The binder covered a patch of helices and loops on a thioesterase II family protein from Corynebacterium ulcerans, where hydrophobic side chains lay among exposed backbone and charged groups. Every structure and outcome described here was computed, and none was measured.

Target sequence: MRSNHLTAFFSHAGGNSASWSGVLSYWNDHHTVFVERPGRGTRRSDNVPKDLRELILDQASIVAERCSGKGITLIGHSFGGGLAWLVAHELKESGHNVQRIVISAAPPVNDDYRNPTEVLDDESLLDSLVRAGGMSPVLKHNKAMRQIILHQLKHDYRWKSQFRNHANGILRIPSVVVTPLGDSFLSVETSQKWKRLIECPQFVTVSGGHFAPLTEKMLIPSNIEKWFSNGN

Starting binder: MDFKKVLEEIEEIYDNADDPDELTDDEKLAIYKILDKAITEFSKEEDGYEPMELLTSFAFVLNQSPRAAKIYLNILLAR

The binder's second helix lay against target residues 136 to 145. Its third ran from the target's Arg44 and Ile148 across to Gly133 and Phe211, and its fourth reached Ser21, Thr215 and Glu216. Each candidate was made from the incumbent, the best design up to that point, and compared with it.

## Candidate 1: positions 54 and 65

The pair p.Leu54Val + p.Ser65Lys matched the starting design in silico and was not retained. The shorter valine lost leucine's packing on target Ala18, while the lysine, in a binder loop, formed a salt bridge with target Glu216. Binder Arg67 also came near the like charge of target Lys217. Gains and losses may have cancelled.

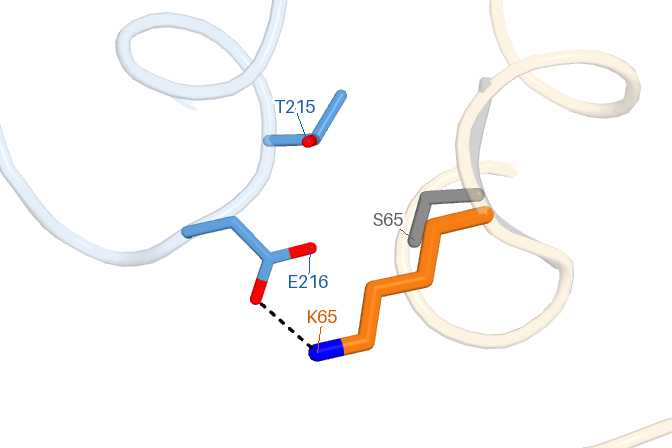
Close-up of p.Ser65Lys with target Thr215 and Glu216, showing the old side chain in gray, the new one in orange and target residues in blue. Here and below, any dashes link polar atoms that lie close in one sampled model; the discussion ignores those that don't recur across predictions.

## Candidate 2: position 65

The mutation p.Ser65Thr underperformed in silico and was dropped. Serine and threonine alike only grazed target Thr215 and Glu216, so the contacts did not explain the result.

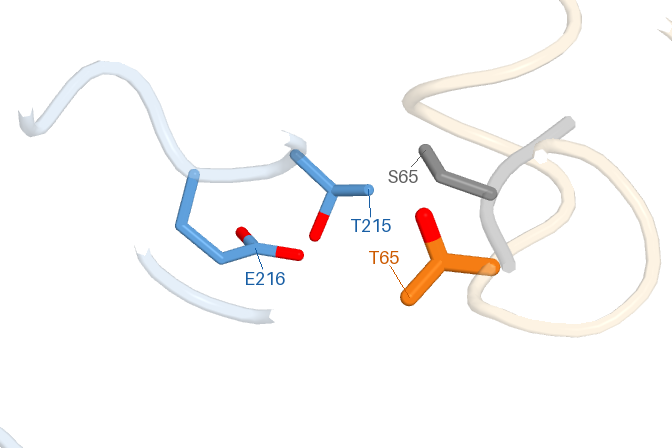
The p.Ser65Thr site beside target Thr215 and Glu216.

## Candidate 3: position 52

With p.Met52Arg, the design underperformed by a wide margin in silico. Arginine kept methionine's packing on target Ile148 and added Ala144, but found no acidic partner. Placing a charge against these nonpolar residues was probably costly.

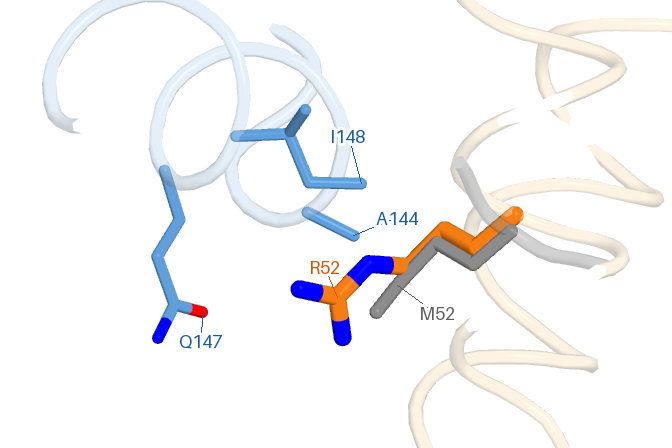
The p.Met52Arg site with target Ala144, Gln147 and Ile148.

## Candidate 4: position 64

Introducing p.Gln64Val gave a candidate that underperformed in silico. Valine still packed on target Phe211 and Thr215 but could not make glutamine's hydrogen bond to the backbone of target Gly133, suggesting that packing alone was insufficient here.

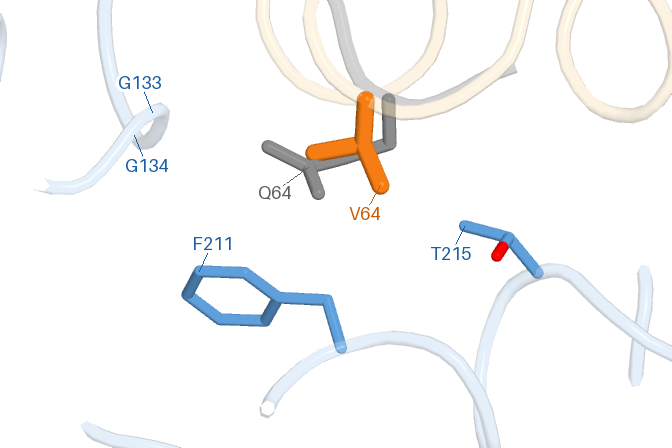
Close-up of p.Gln64Val with target Gly133, Gly134, Phe211 and Thr215.

## Candidate 5: positions 60 and 72

Together, p.Phe60Tyr + p.Tyr72Leu underperformed in silico. The new tyrosine kept phenylalanine's packing on target His12, Gly134 and Phe211 and added a hydrogen bond to His12. Leucine kept contact with target Ser21 and gained Ala18. Elsewhere, binder Ser57 left target Ala18 and binder Gln64 left target Thr215. Neither mutation could be blamed individually.

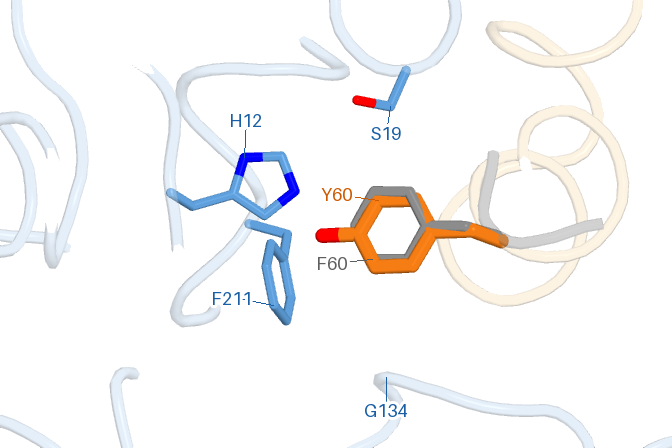
The p.Phe60Tyr site among target His12, Ser19, Gly134 and Phe211.

## Candidate 6: position 39

The substitution p.Ile39Met outperformed the starting design in silico and became the incumbent. Isoleucine, on the second helix, had packed on target Asn142 and Met145, whereas methionine packed on Ala144 and Met145. Binder Thr56 gained target Ile148 and binder Ala59 gained target Met145, while binder Asp36 and Met52 lost target Leu139 and Ile148, respectively. The flexible, unbranched side chain may have let the binder settle better against this nonpolar target helix.

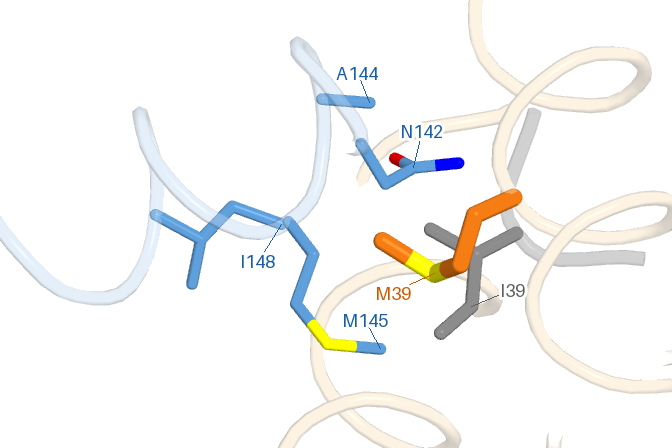
Close-up of p.Ile39Met with target Asn142, Ala144, Met145 and Ile148.

## Candidate 7: positions 53 and 60

The combination p.Glu53Asp + p.Phe60Lys underperformed severely in silico, and its placement on the target was too uncertain to assign contacts. Binder Glu53 had hydrogen-bonded to target Gln152 and the Gly41 backbone, and binder Phe60 had rested on target His12, Ser19, Gly134 and Phe211. Shortening the acid, replacing the ring with a charge, or both could have been responsible.

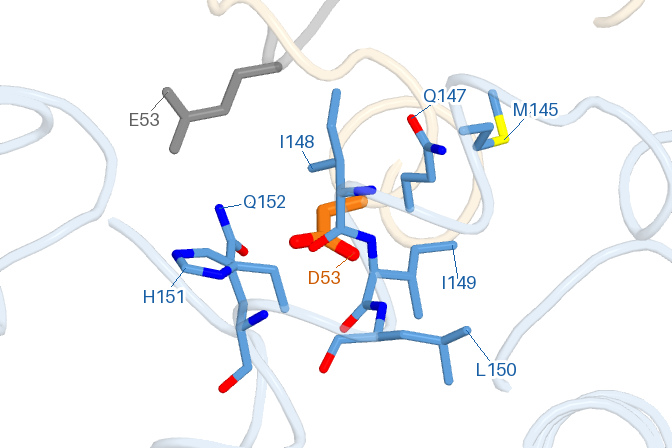
The p.Glu53Asp site, with the variant laid onto the earlier design's pose, near target Met145, Ile148, Ile149 and Gln152.

## Candidate 8: position 56

A candidate carrying p.Thr56Trp underperformed in silico. Threonine had fitted against target Met145, Ile148 and Ile149. Tryptophan lost Ile148, and binder Ala59 lost target Met145, so the large ring probably disturbed a fit suited to a compact residue.

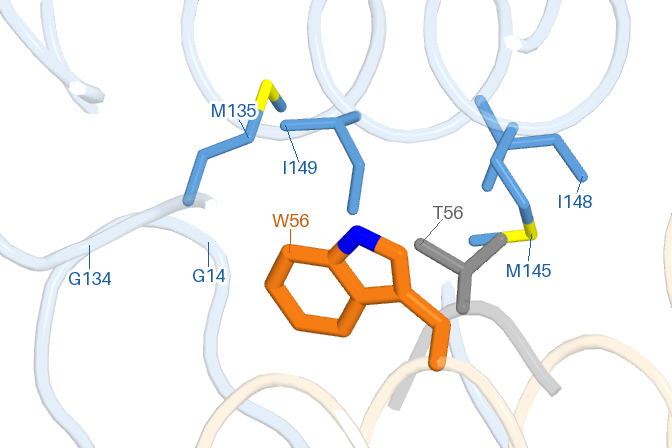
Close-up of p.Thr56Trp with target Met135, Met145, Ile148 and Ile149.

## Candidate 9: positions 49 and 63

The incumbent held its place against p.Tyr49Met + p.Asn63Pro, which underperformed in silico. Methionine kept tyrosine's packing on target Arg44 and Ile148, but proline lost asparagine's hydrogen bond to the target's Gly133 backbone. Binder Glu53 traded its bond to target Gln152 for packing on Ile148, and binder Leu29 and Gln64 lost target Val138 and Thr215, respectively. Proline, which also strains helices, was the likelier cause, though it was not tested alone.

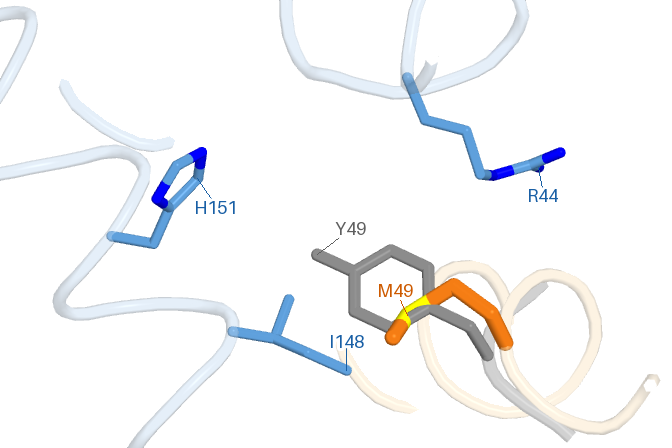
The p.Tyr49Met site with target Arg44, Ile148 and His151.

## Candidate 10: position 49

On its own, p.Tyr49Leu ran level with the incumbent in silico and was not adopted. Leucine kept target Ile148 but lost Arg44, and binder Glu53 again exchanged its bond to target Gln152 for packing on Ile148. Neither the aromatic ring nor that bond appeared essential.

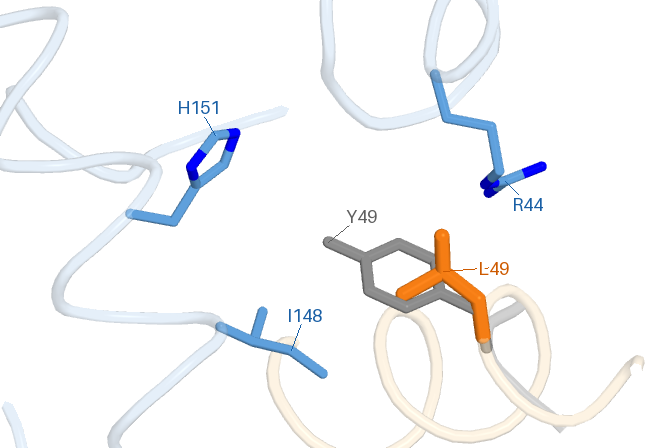
Close-up of p.Tyr49Leu beside target Arg44, Ile148 and His151.

## Candidate 11: position 60

The single mutation p.Phe60Glu underperformed heavily in silico. Glutamate hydrogen-bonded to target His12 but gave up all of the ring's packing, and binder Ile71 newly met target Ser21. A polar bond apparently could not pay for the lost ring. Since the tyrosine and lysine candidates also fell short, albeit with other mutations present, this site seemed to prefer a nonpolar aromatic group.

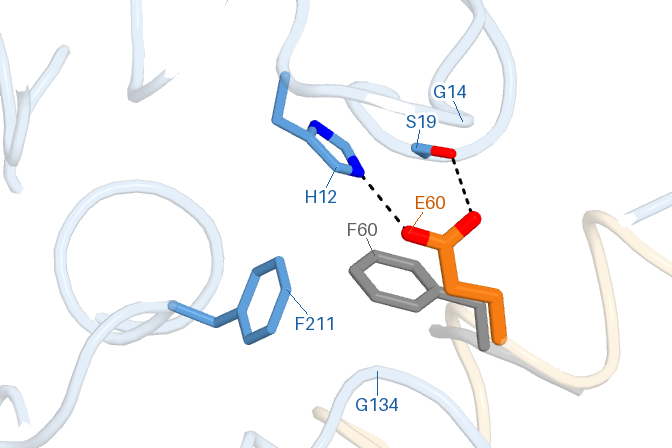
The p.Phe60Glu site among target His12, Gly14, Ser19, Gly134 and Phe211.

## Candidate 12: positions 29 and 63

Combining p.Leu29Ile + p.Asn63Phe gave a design that underperformed in silico. Isoleucine lost leucine's contact with target Val138. Phenylalanine spread over target Gly133, Met135, Ser136 and Pro137 but, like proline, lacked the hydrogen bond to Gly133. Either loss might have outweighed the added packing.

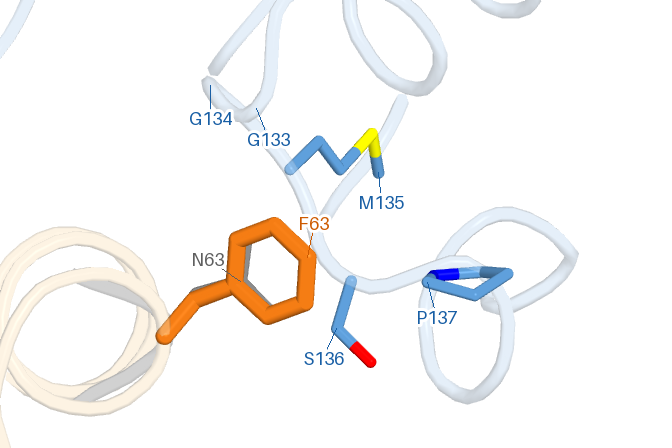
Close-up of p.Asn63Phe against the target loop from Gly133 to Pro137.

## Candidate 13: position 64

In silico, p.Gln64Leu underperformed drastically, yielding no reliable binding arrangement. Glutamine had hydrogen-bonded to target Gly133 while packing on Phe211 and Thr215. Leucine, like valine, had no polar group for that bond, although why it fared so much worse was unclear.

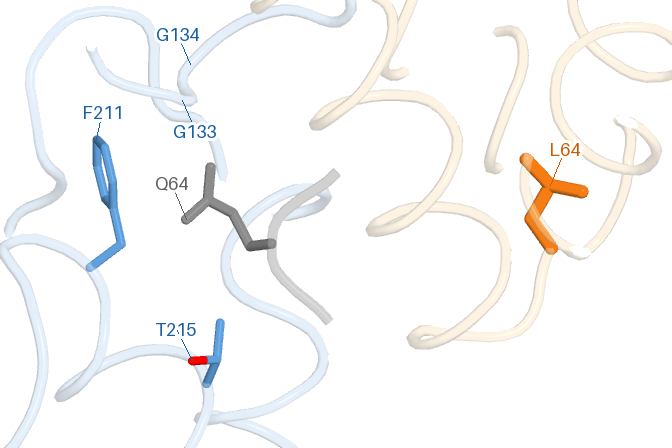
The p.Gln64Leu site, with the variant laid onto the earlier design's pose, near target Gly133, Gly134, Phe211 and Thr215.

## Candidate 14: positions 49 and 71

The pair p.Tyr49Glu + p.Ile71Thr outperformed the incumbent in silico and replaced it, with Met39 carried along. Glutamate lost target Ile148 but stayed against Arg44, where opposite charges may have helped even without a salt bridge. On the fourth helix, isoleucine had only brushed target Gly22 and Ser25, whereas threonine packed on Ser21. Binder Val61 gained target Ala18, and binder Gln64 lost target Thr215. The credit could not be divided between the mutations.

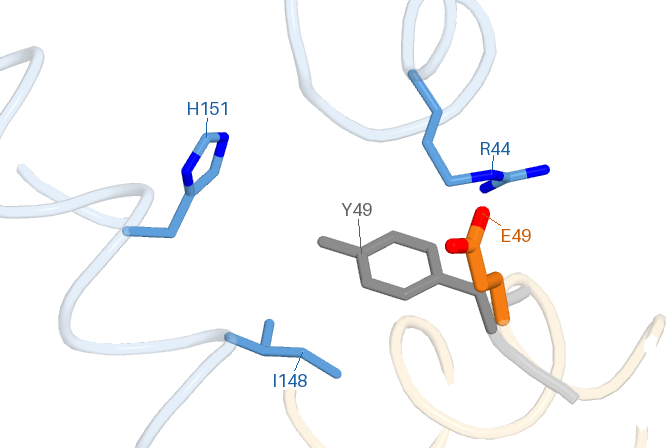
Close-up of p.Tyr49Glu with target Arg44, Ile148 and His151.

## Candidate 15: positions 64 and 68

Against the new incumbent, p.Gln64Glu + p.Ala68Gly underperformed sharply in silico. Glutamate kept target Phe211 but lost the Gly133 bond, plausibly because it lacked glutamine's amide donor. Glycine, a poor helix former, lost alanine's faint contact with target Ser21 and Gly22. Binder Leu29 also left target Val138, and binder Arg67 lost its bond to the target's Thr215 backbone. Both mutations may have contributed.

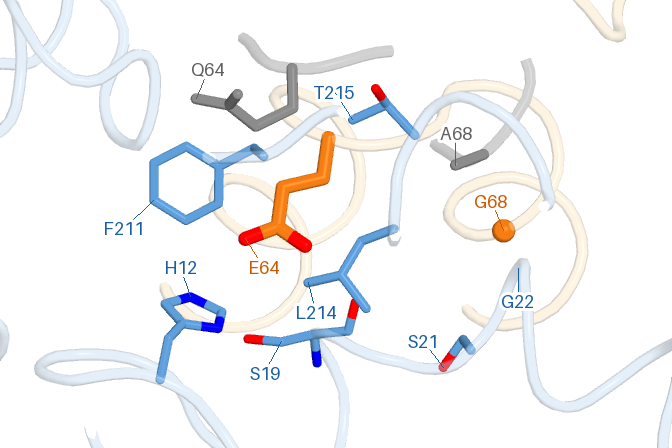
The p.Gln64Glu + p.Ala68Gly sites with target Ser21, Gly22, Phe211 and Thr215.

## Candidate 16: positions 29 and 57

The candidate with p.Leu29Glu + p.Ser57Arg greatly underperformed in silico. Glutamate scarcely reached target Val138, on which leucine had packed. Arginine exchanged serine's hydrogen bond to target Asn16 for packing on Asn16 and Ala18 and a salt bridge with target Glu36. That ion pair evidently did not offset the costs, which might have arisen at either position.

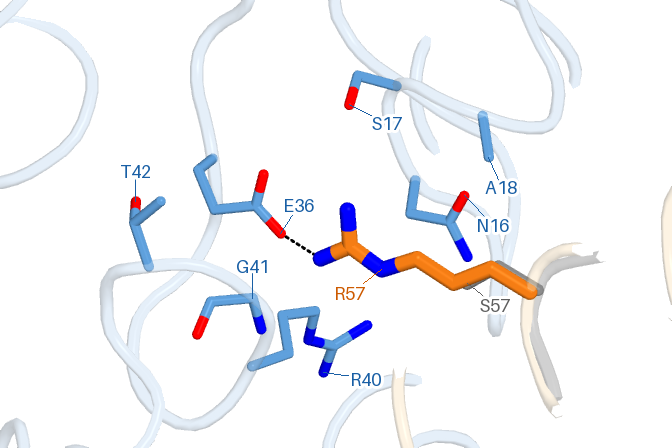
Close-up of p.Ser57Arg with target Asn16, Ala18 and Glu36.

## Candidate 17: positions 59 and 67

With p.Ala59Gln + p.Arg67Ile, the design underperformed markedly in silico and sat differently on the target. Glutamine lost alanine's packing on target Met145. Arginine had bonded to the target's Thr215 backbone and formed a salt bridge with Glu216, whereas isoleucine merely skimmed target Ser25. Crowding at position 59 or the lost ion pair could have prompted the shift.

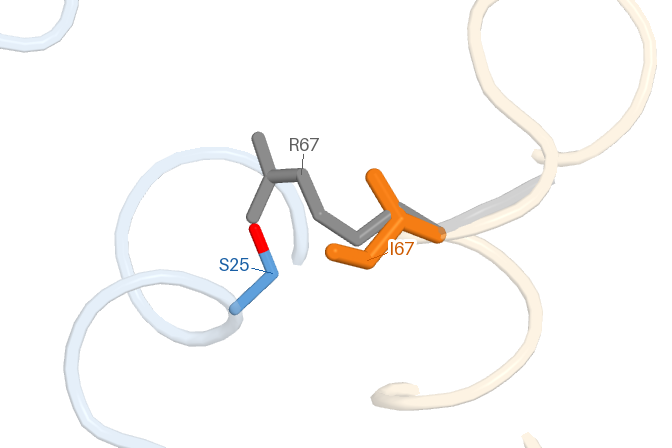
The p.Arg67Ile site near target Ser25, with the old binder laid onto the new pose.

## Candidate 18: positions 64 and 72

The mutations p.Gln64Glu + p.Tyr72Asp underperformed by far in silico. Glutamate packed on target Phe211 and Thr215 but again lacked the Gly133 bond. Aspartate gave up tyrosine's packing on target Ala18 for a salt bridge with target Lys217, and binder Thr56 and Val61 lost target Ile148 and Ala18, respectively. Although the mutations were not separated, every replacement of binder Gln64 had now underperformed, pointing to its amide as the needed feature.

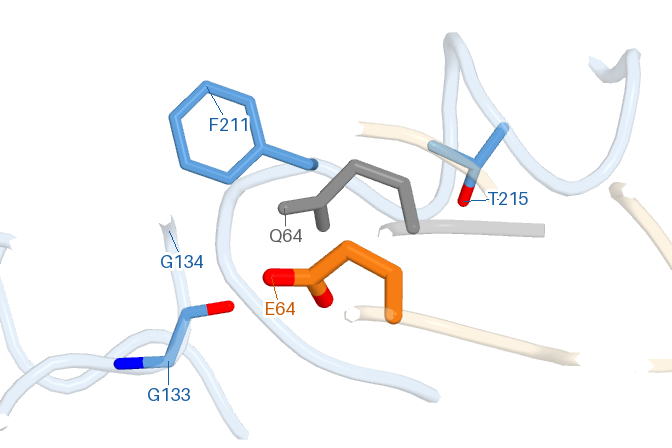
Close-up of p.Gln64Glu with target Gly133, Gly134, Phe211 and Thr215.

## The resulting design

Candidate 14, carrying p.Ile39Met + p.Tyr49Glu + p.Ile71Thr, was the best overall. It far outperformed the starting design in silico, and its interface was predicted with confidence.

Final binder: MDFKKVLEEIEEIYDNADDPDELTDDEKLAIYKILDKAMTEFSKEEDGEEPMELLTSFAFVLNQSPRAAKTYLNILLAR

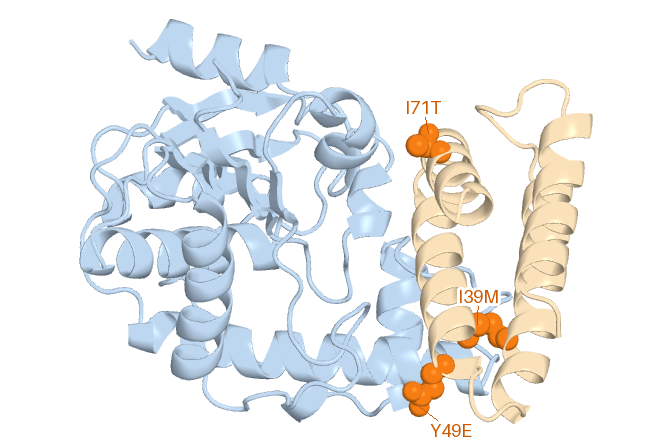
The whole final complex, with the target in pale blue, the binder in pale orange and side chains that differ from the start as orange spheres.

The predictions favored a binder with phenylalanine at position 60, against target His12 and Phe211, and glutamine at 64, bonded to the target's Gly133 backbone. Against the target's nonpolar Ala144, Met145, Ile148 and Ile149, they favored flexible methionine at 39, compact threonine at 56 and methionine over arginine at 52.

Evidence from paired mutations was less certain. It supported keeping binder Leu29 on target Val138, Ser57 by target Asn16, Ala59 on target Met145, Asn63 on target Gly133 and Arg67 by target Glu216. It also supported acids facing target Arg44, where binder Glu49 packed and Glu53 formed a salt bridge in the final model, and a small polar residue at 71 against target Ser21.

The predictions disfavored charges on the hydrophobic patches, a bulky ring at 56 and any loss of the hydrogen bonds to target Gly133, even in exchange for wider packing or a new salt bridge elsewhere.